A nanobody against bacterial gluconokinase

The binder covers a surface of bacterial gluconokinase made of an acidic patch, a short helix running into a loop, and a second loop that carries a phenylalanine. Every structure and effect here comes from a computational prediction of the interface, and none has been confirmed by experiment.

Target: MLNTSKVFVVMGISGTGKSTVGKMLAKKLKINFYDGDDFHPKENIQKMSTGKALNDEDRHGWLVELNTLAKKQKFMGAVIACSALKQKYRDTLAQDMGTDLIFVHLEGSFELVKSRLENRKGHFMPVKLLQSQFDSLEPPKDAITVSVAENPDKILKAILKKLSISDKQSG

Starting nanobody: QVQLVESGGGLVQAGGSLRLSCAASGSIADVLLMGWYRQAPGKQRELVAAITRIDTLIYADSVKGRFTLSRDNAKNTVYLQMNSLKPEDTAVYYCNVNEGESYWGQGTQVTVSS

Here is the predicted structure of the unmutated complex.
């Protein structure tokens, strides 16, 4: 039986379906799903309650909380949704996890993601902020990368196929 | 574009009640924080009440026990029930949504006469 005690961080630009795909992956692997946005420390909640945006220092404390979660779930396995757009964020998330933490990058072109956001009722993100996220993205080299051009079921199948290949090679 | 539309403001006698609504043009299920702020003439905008993704409530000390915040994710609406209103509650009330970036409504006037 291959090791099921991996922690997966489903990452990517807003609108790529991190929570949807993350929940589906967690269900398939029979491990818990956690939305990273639920784990902001009290200080971040207080700052946002004053009407202010979060900066990189605020994000660091949040990423440390997610790393703590990942370490606690190491033996049970988990899926964590987090945008993790910069390498330094991913380094914080993966601290002391070694090969027990795997990034899954949901990749979509700017045009594809913009189209999906424009077609969905209820998104808050203006195109200007979407472009800012794309400008901030430092594509990971060590992640399992899958295109979100397909429907979520096909995206999930692609993730599982790449995990199977990776497990077999490490095997 | 994303819109937040406040309603329910108006003129009310001290001791009275009002219910404010903030209808979002989009889903509020995934926002980090959503709530109400107010600005009285000559003062800075201040938090009144906010609710997190996990339904943790934050109230300003001046409104605790009198105001109740709730949300209806199916209607993409946040409500502020304001009871036992005082002249000091007179202000423009603004709805805010925060997803790491902050989005504001246009405001609704609440006037409490003595």

Residues are numbered sequentially along each chain, not by an antibody scheme. Each step is built on and compared with the template, the best design so far.

Step 1 makes V31I in CDR1, where valine rests on target F124. The change is predicted to strengthen binding and enters the template. Isoleucine holds no steady contact, and binder D30 now sits near the like-charged target D37, so the contacts do not explain the gain.

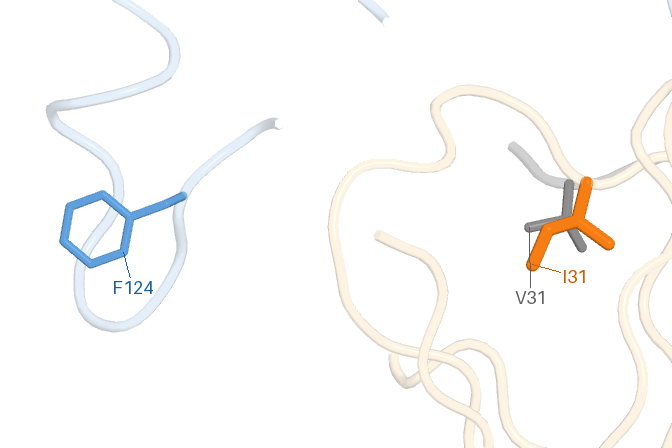
V31I beside target F124, with the old side chain gray, the new one orange and target residues blue. These views use one predicted model apiece and draw its polar contacts as dashes; the text counts only contacts that most of the models share.

Step 2 tries L33I at a CDR1 leucine lying against M48 and S49 of the target helix. Predicted binding weakens, and leucine stays. Isoleucine touches the same pair, so its earlier branching may simply fit less well in this setting.

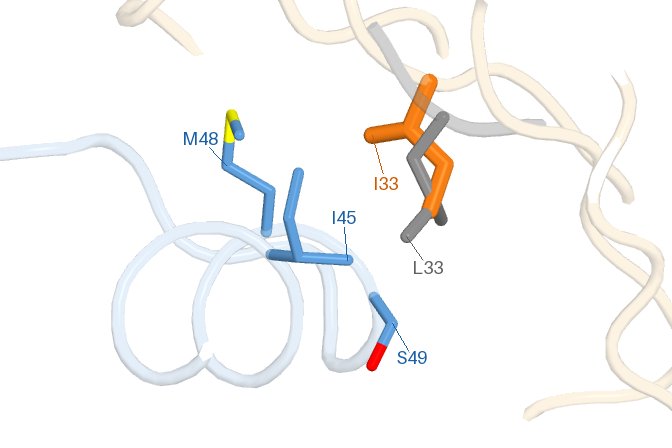
L33I with target I45, M48 and S49.

Step 3 combines I58N and N98T. I58 in CDR2 grazes target I45 and S49, while N98 in CDR3 contacts target M48 and hydrogen-bonds to the K52 backbone. The pair is predicted to destabilize the complex greatly and is dropped. No reliable pose emerges. Threonine may be too short for the backbone bond, though either change could be responsible.

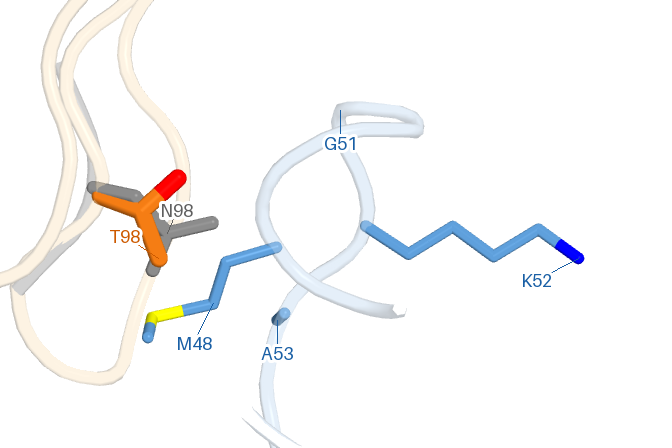
N98T overlaid on the template pose, with target M48, G51, K52 and A53.

Step 4 pairs L32I with N98I. L32 in CDR1 sits among target D37, H40 and M48, and N98 bridges M48 and K52. Binding is predicted to weaken sharply, so neither is kept. The binder cannot be placed with confidence. Losing the hydrogen-bonding amide is a plausible cause, but L32I may contribute.

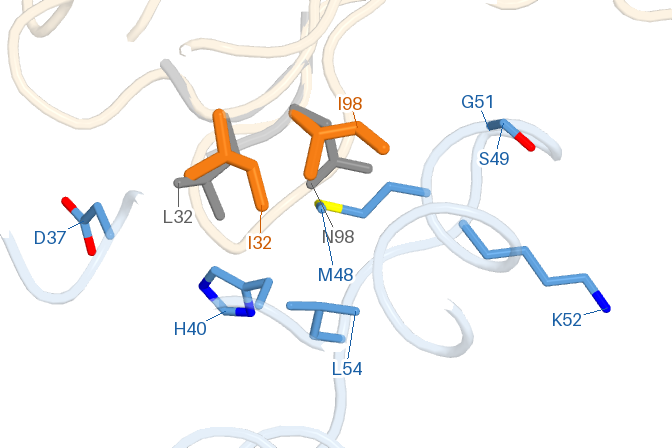
L32I and N98I overlaid on the template pose, near target D37, H40, M48 and K52.

Step 5 makes L32A and L33S, at the leucines covering target D37, H40, M48 and S49. The modelled complex is far less stable, and the template stands. The pose becomes uncertain, probably because two small side chains bury too little surface around M48.

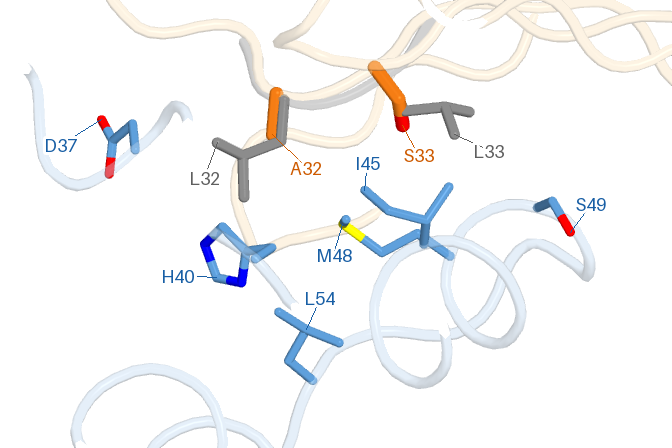
L32A and L33S overlaid on the template pose, near target D37, H40, M48 and S49.

Step 6 introduces S102P in CDR3, where serine hydrogen-bonds to the backbone of target G51. This is predicted to weaken binding severely and is set aside. There is no dependable pose to inspect. Proline cannot donate that bond and restricts the loop, which this template may accommodate poorly.

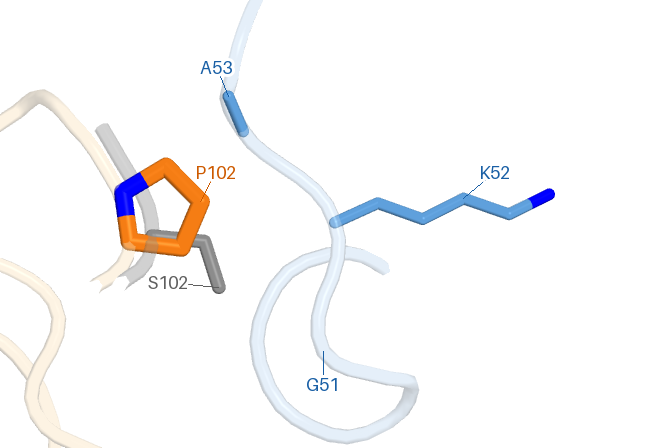
S102P overlaid on the template pose, with target G51, K52 and A53.

Step 7 tests R53K in CDR2. Arginine forms salt bridges with target D35 and D38 and leans on D37. The change is predicted to destabilize the complex, so arginine remains. Lysine pairs with D35 and D37 but loses D38, suggesting that the broad guanidinium group spans this acidic patch better than a single amine.

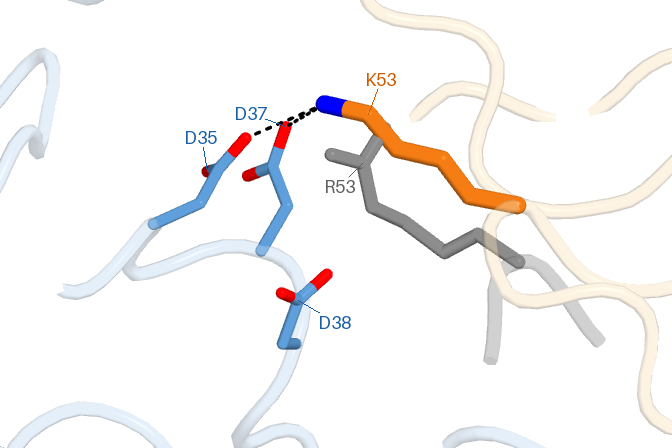
R53K with target D35, D37 and D38.

Step 8 joins T56E with S102P. T56 in CDR2 has no steady target contact, and S102 bonds to target G51. Together they are predicted to stabilize the complex, and both are carried forward. Proline lies against target G51, K52 and A53, where its ring may replace the hydrogen bond with packing. Only T56E separates this design from step 6, yet E56 makes no lasting contact, leaving the reversal unexplained.

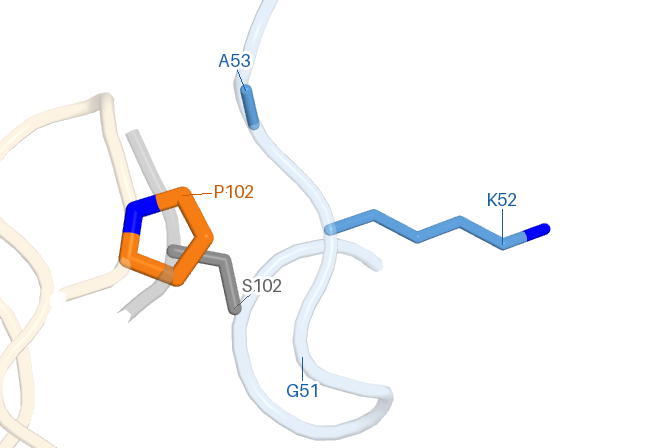
S102P with target G51, K52 and A53.

Step 9 makes L32V at the leucine touching target D37, H40 and M48. Predicted binding strengthens, and valine joins the template. It keeps those partners while the pose shifts: binder L4 reaches target F124, and binder S27 forms backbone-to-backbone hydrogen bonds with G122 and F124. Binder D30 moves away from target D37, and binder T52 loosens from I45. The smaller side chain may let the nanobody settle into a better orientation.

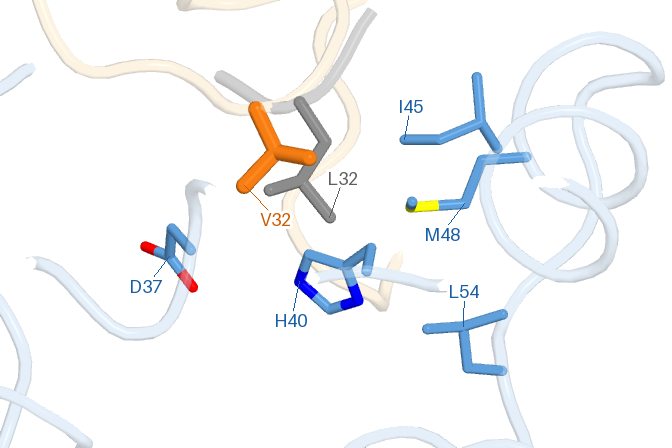
L32V with target D37, H40, I45, M48 and L54.

Step 10, N98Q, lengthens the amide that contacts target M48 and K52. The prediction is a much less stable complex, and N98 is retained. Glutamine bonds to both residues' backbones, but the pose moves, the L4 and S27 contacts disappear, and D30 again approaches target D37. The extra methylene seems to displace the binder at a cost that new contacts with target S14 and L129 do not repay.

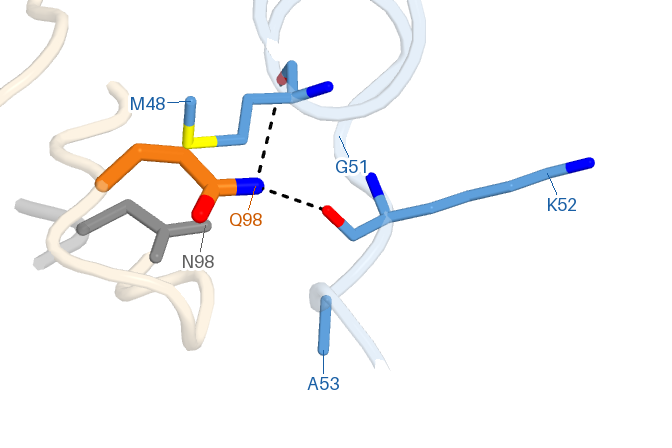
N98Q with target M48, G51, K52 and A53.

Step 11 brings R53N and G100L. R53 engages the target's aspartates, and G100 in CDR3 shares a backbone hydrogen bond with target L54. The pair is predicted to weaken binding greatly and is discarded. No trustworthy pose results. Lost charge, crowding at the glycine site, or both could account for it.

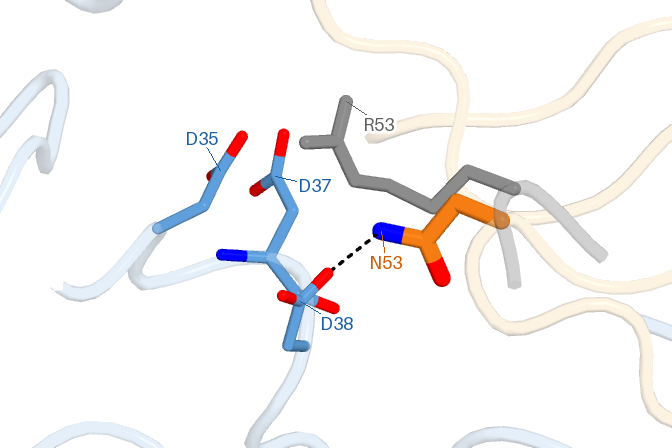
R53N with target D35, D37 and D38.

Step 12 makes S27N in CDR1 and T52D in CDR2. S27 pairs with the backbone of target G122 and F124, while T52 only brushes I45. The complex is predicted to be strongly destabilized, and the template is unchanged. In a shifted pose, N27 bonds to target S14 instead, D52 stays marginal, and binder L4 and V97 leave F124. Disruption around F124 is the likely cost, although the two changes are not separated.

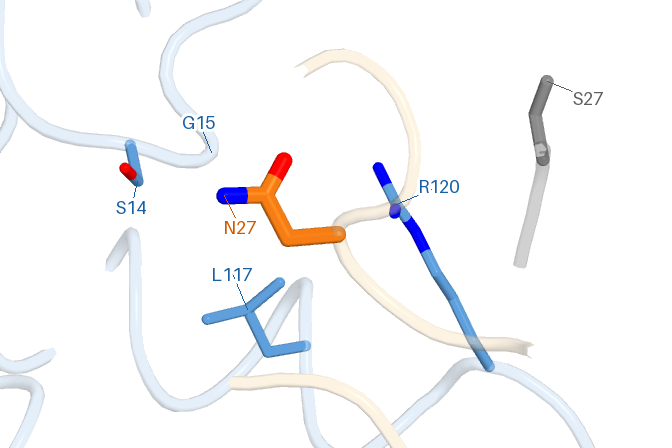
S27N with target S14, G15, L117 and R120, the old binder overlaid on the new pose.

Step 13 combines L33D, at the leucine on target M48 and S49, with I54V, at a CDR2 residue skimming target D38. Predicted binding is far weaker, so both are dropped. The binder has no well-defined placement. Aspartate would put a charge against methionine and near an acidic patch, making it the likelier culprit, though this is not isolated.

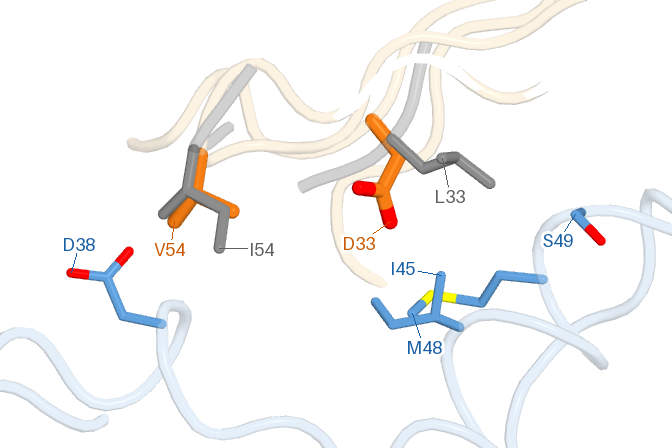
L33D and I54V overlaid on the template pose, with target D38, I45, M48 and S49.

Step 14 applies I31V, restoring the starting residue where isoleucine now contacts target F124. This is predicted to weaken binding, and I31 stays. Valine hardly reaches the ring, and binder E99 loses a hydrogen bond to target H123. In this pose, isoleucine's extra carbon probably helps fill the space beside F124.

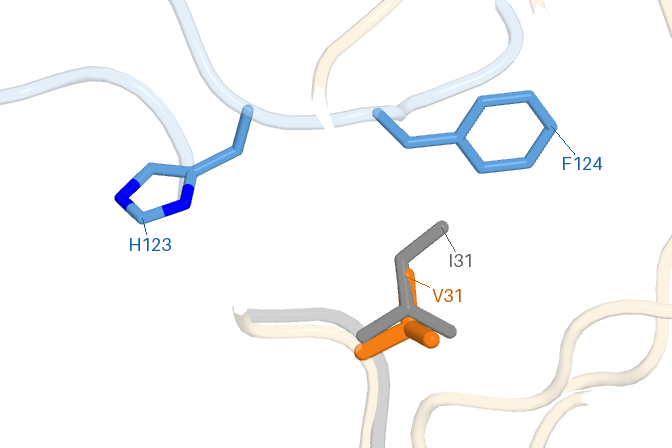
I31V with target H123 and F124.

Step 15 tries S27Q alone, at the serine paired with target G122 and F124. A large predicted destabilization rules it out. Glutamine lies against target H123 and bonds to it, but the backbone pairing is gone. Binder L4 also leaves F124, and binder Y37 leaves T50 and G51, while D30 gains target S14 and K18 but nears D37. With step 12, this suggests that the backbones meet best when residue 27 is small.

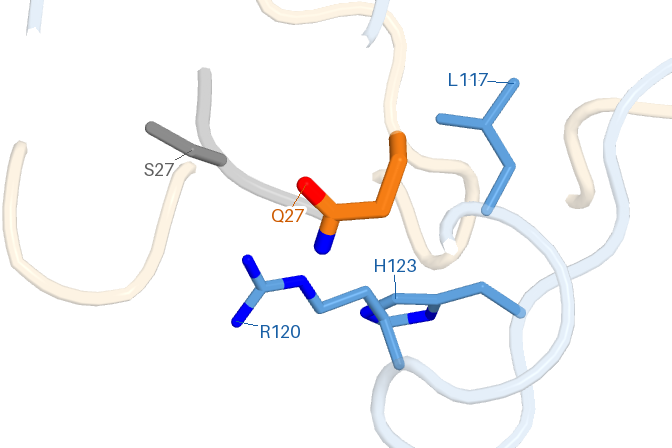
S27Q with target L117, R120 and H123, the old binder overlaid on the new pose.

Step 16 makes G100T and Y103K in CDR3. G100 bonds to the backbone of target L54, and Y103 rests on F124 and P126. The changes are predicted to weaken binding drastically, and neither is adopted. The pose is unresolved. Threonine could obstruct the close backbone approach, and lysine gives up aromatic packing.

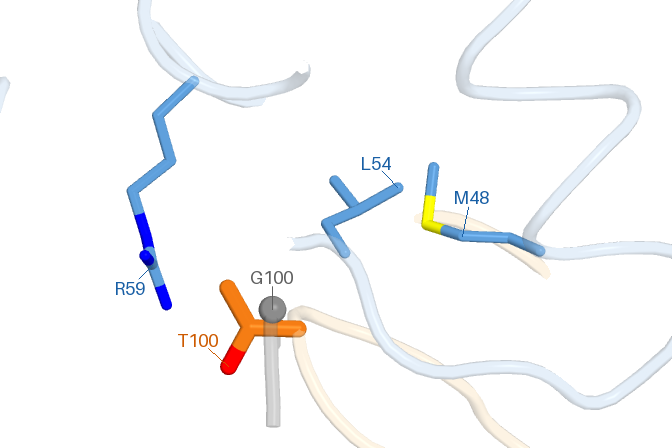
G100T with target M48, L54 and R59.

Step 17 pairs L33I with I54K. L33 contacts target M48 and S49, and I54 just reaches D38. The combination is predicted to strengthen binding and becomes the template. I33 touches the helix only lightly, while K54 lies along D38 and hydrogen-bonds to its backbone. Binder Q3 gains bonds to the backbone of target M125 and V127, and Y37 loses one to M48. Since L33I alone was unfavorable, lysine beside the acidic patch plausibly drives the gain, but that comparison used an earlier template.

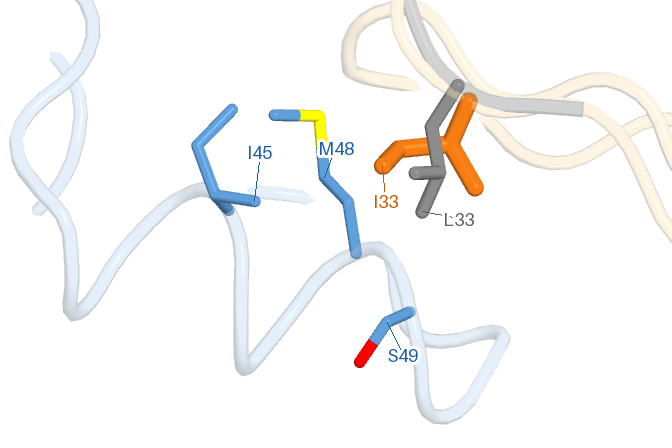
L33I with target I45, M48 and S49.

Step 18 makes E101Y in CDR3, where glutamate touches target L129. It is predicted to destabilize the complex heavily and is not kept. Tyrosine only grazes target A53, the pose shifts, and Q3 loses its hold on target F124, M125 and P126. The bulky ring may not fit where glutamate did.

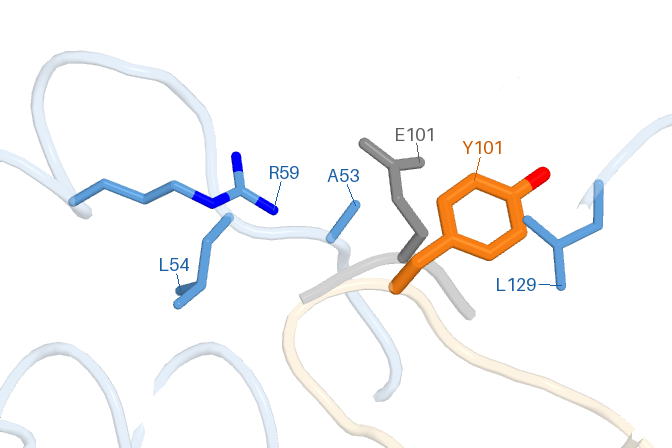
E101Y with target A53, L54, R59 and L129.

The best design is the template from step 17, carrying V31I, L32V, L33I, I54K, T56E and S102P. Its interface is confidently modelled, and it is predicted to bind far more strongly than the start.

Final nanobody: QVQLVESGGGLVQAGGSLRLSCAASGSIADIVIMGWYRQAPGKQRELVAAITRKDELIYADSVKGRFTLSRDNAKNTVYLQMNSLKPEDTAVYYCNVNEGEPYWGQGTQVTVSS

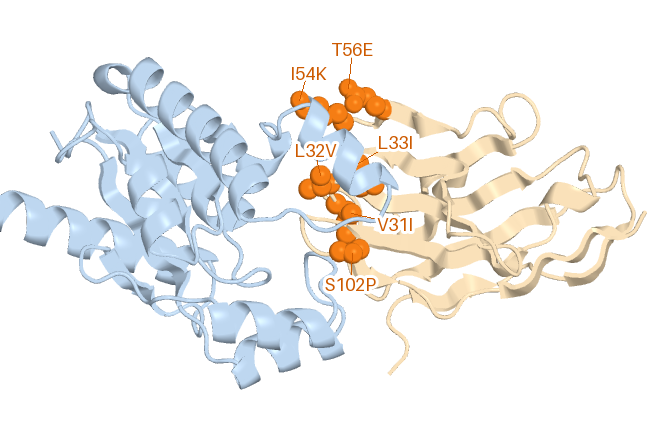
The final complex, with the target pale blue, the binder pale orange and side chains that differ from the start as orange spheres.

The predictions favor a binder that holds all three parts of this surface. At target D35, D37 and D38, they favor arginine at binder position 53, probably helped by lysine at 54. Along the M48 helix and the following loop, they favor valine at 32, a hydrophobic residue at 33 and asparagine at 98, with glycine at 100 pairing with the target backbone. Proline at 102 is favored only in the company of E56. Around target F124, they favor isoleucine at 31 within a cluster of binder L4, A24, V97 and Y103, flanked by hydrogen bonds from Q3 and a small residue at 27.

The changes to avoid are larger side chains at 27, a longer amide at 98, lysine at 53 and tyrosine at 101. Paired changes also argue, less directly, against polar residues at 33, losing the charge at 53, adding bulk at 100 and removing the ring at 103.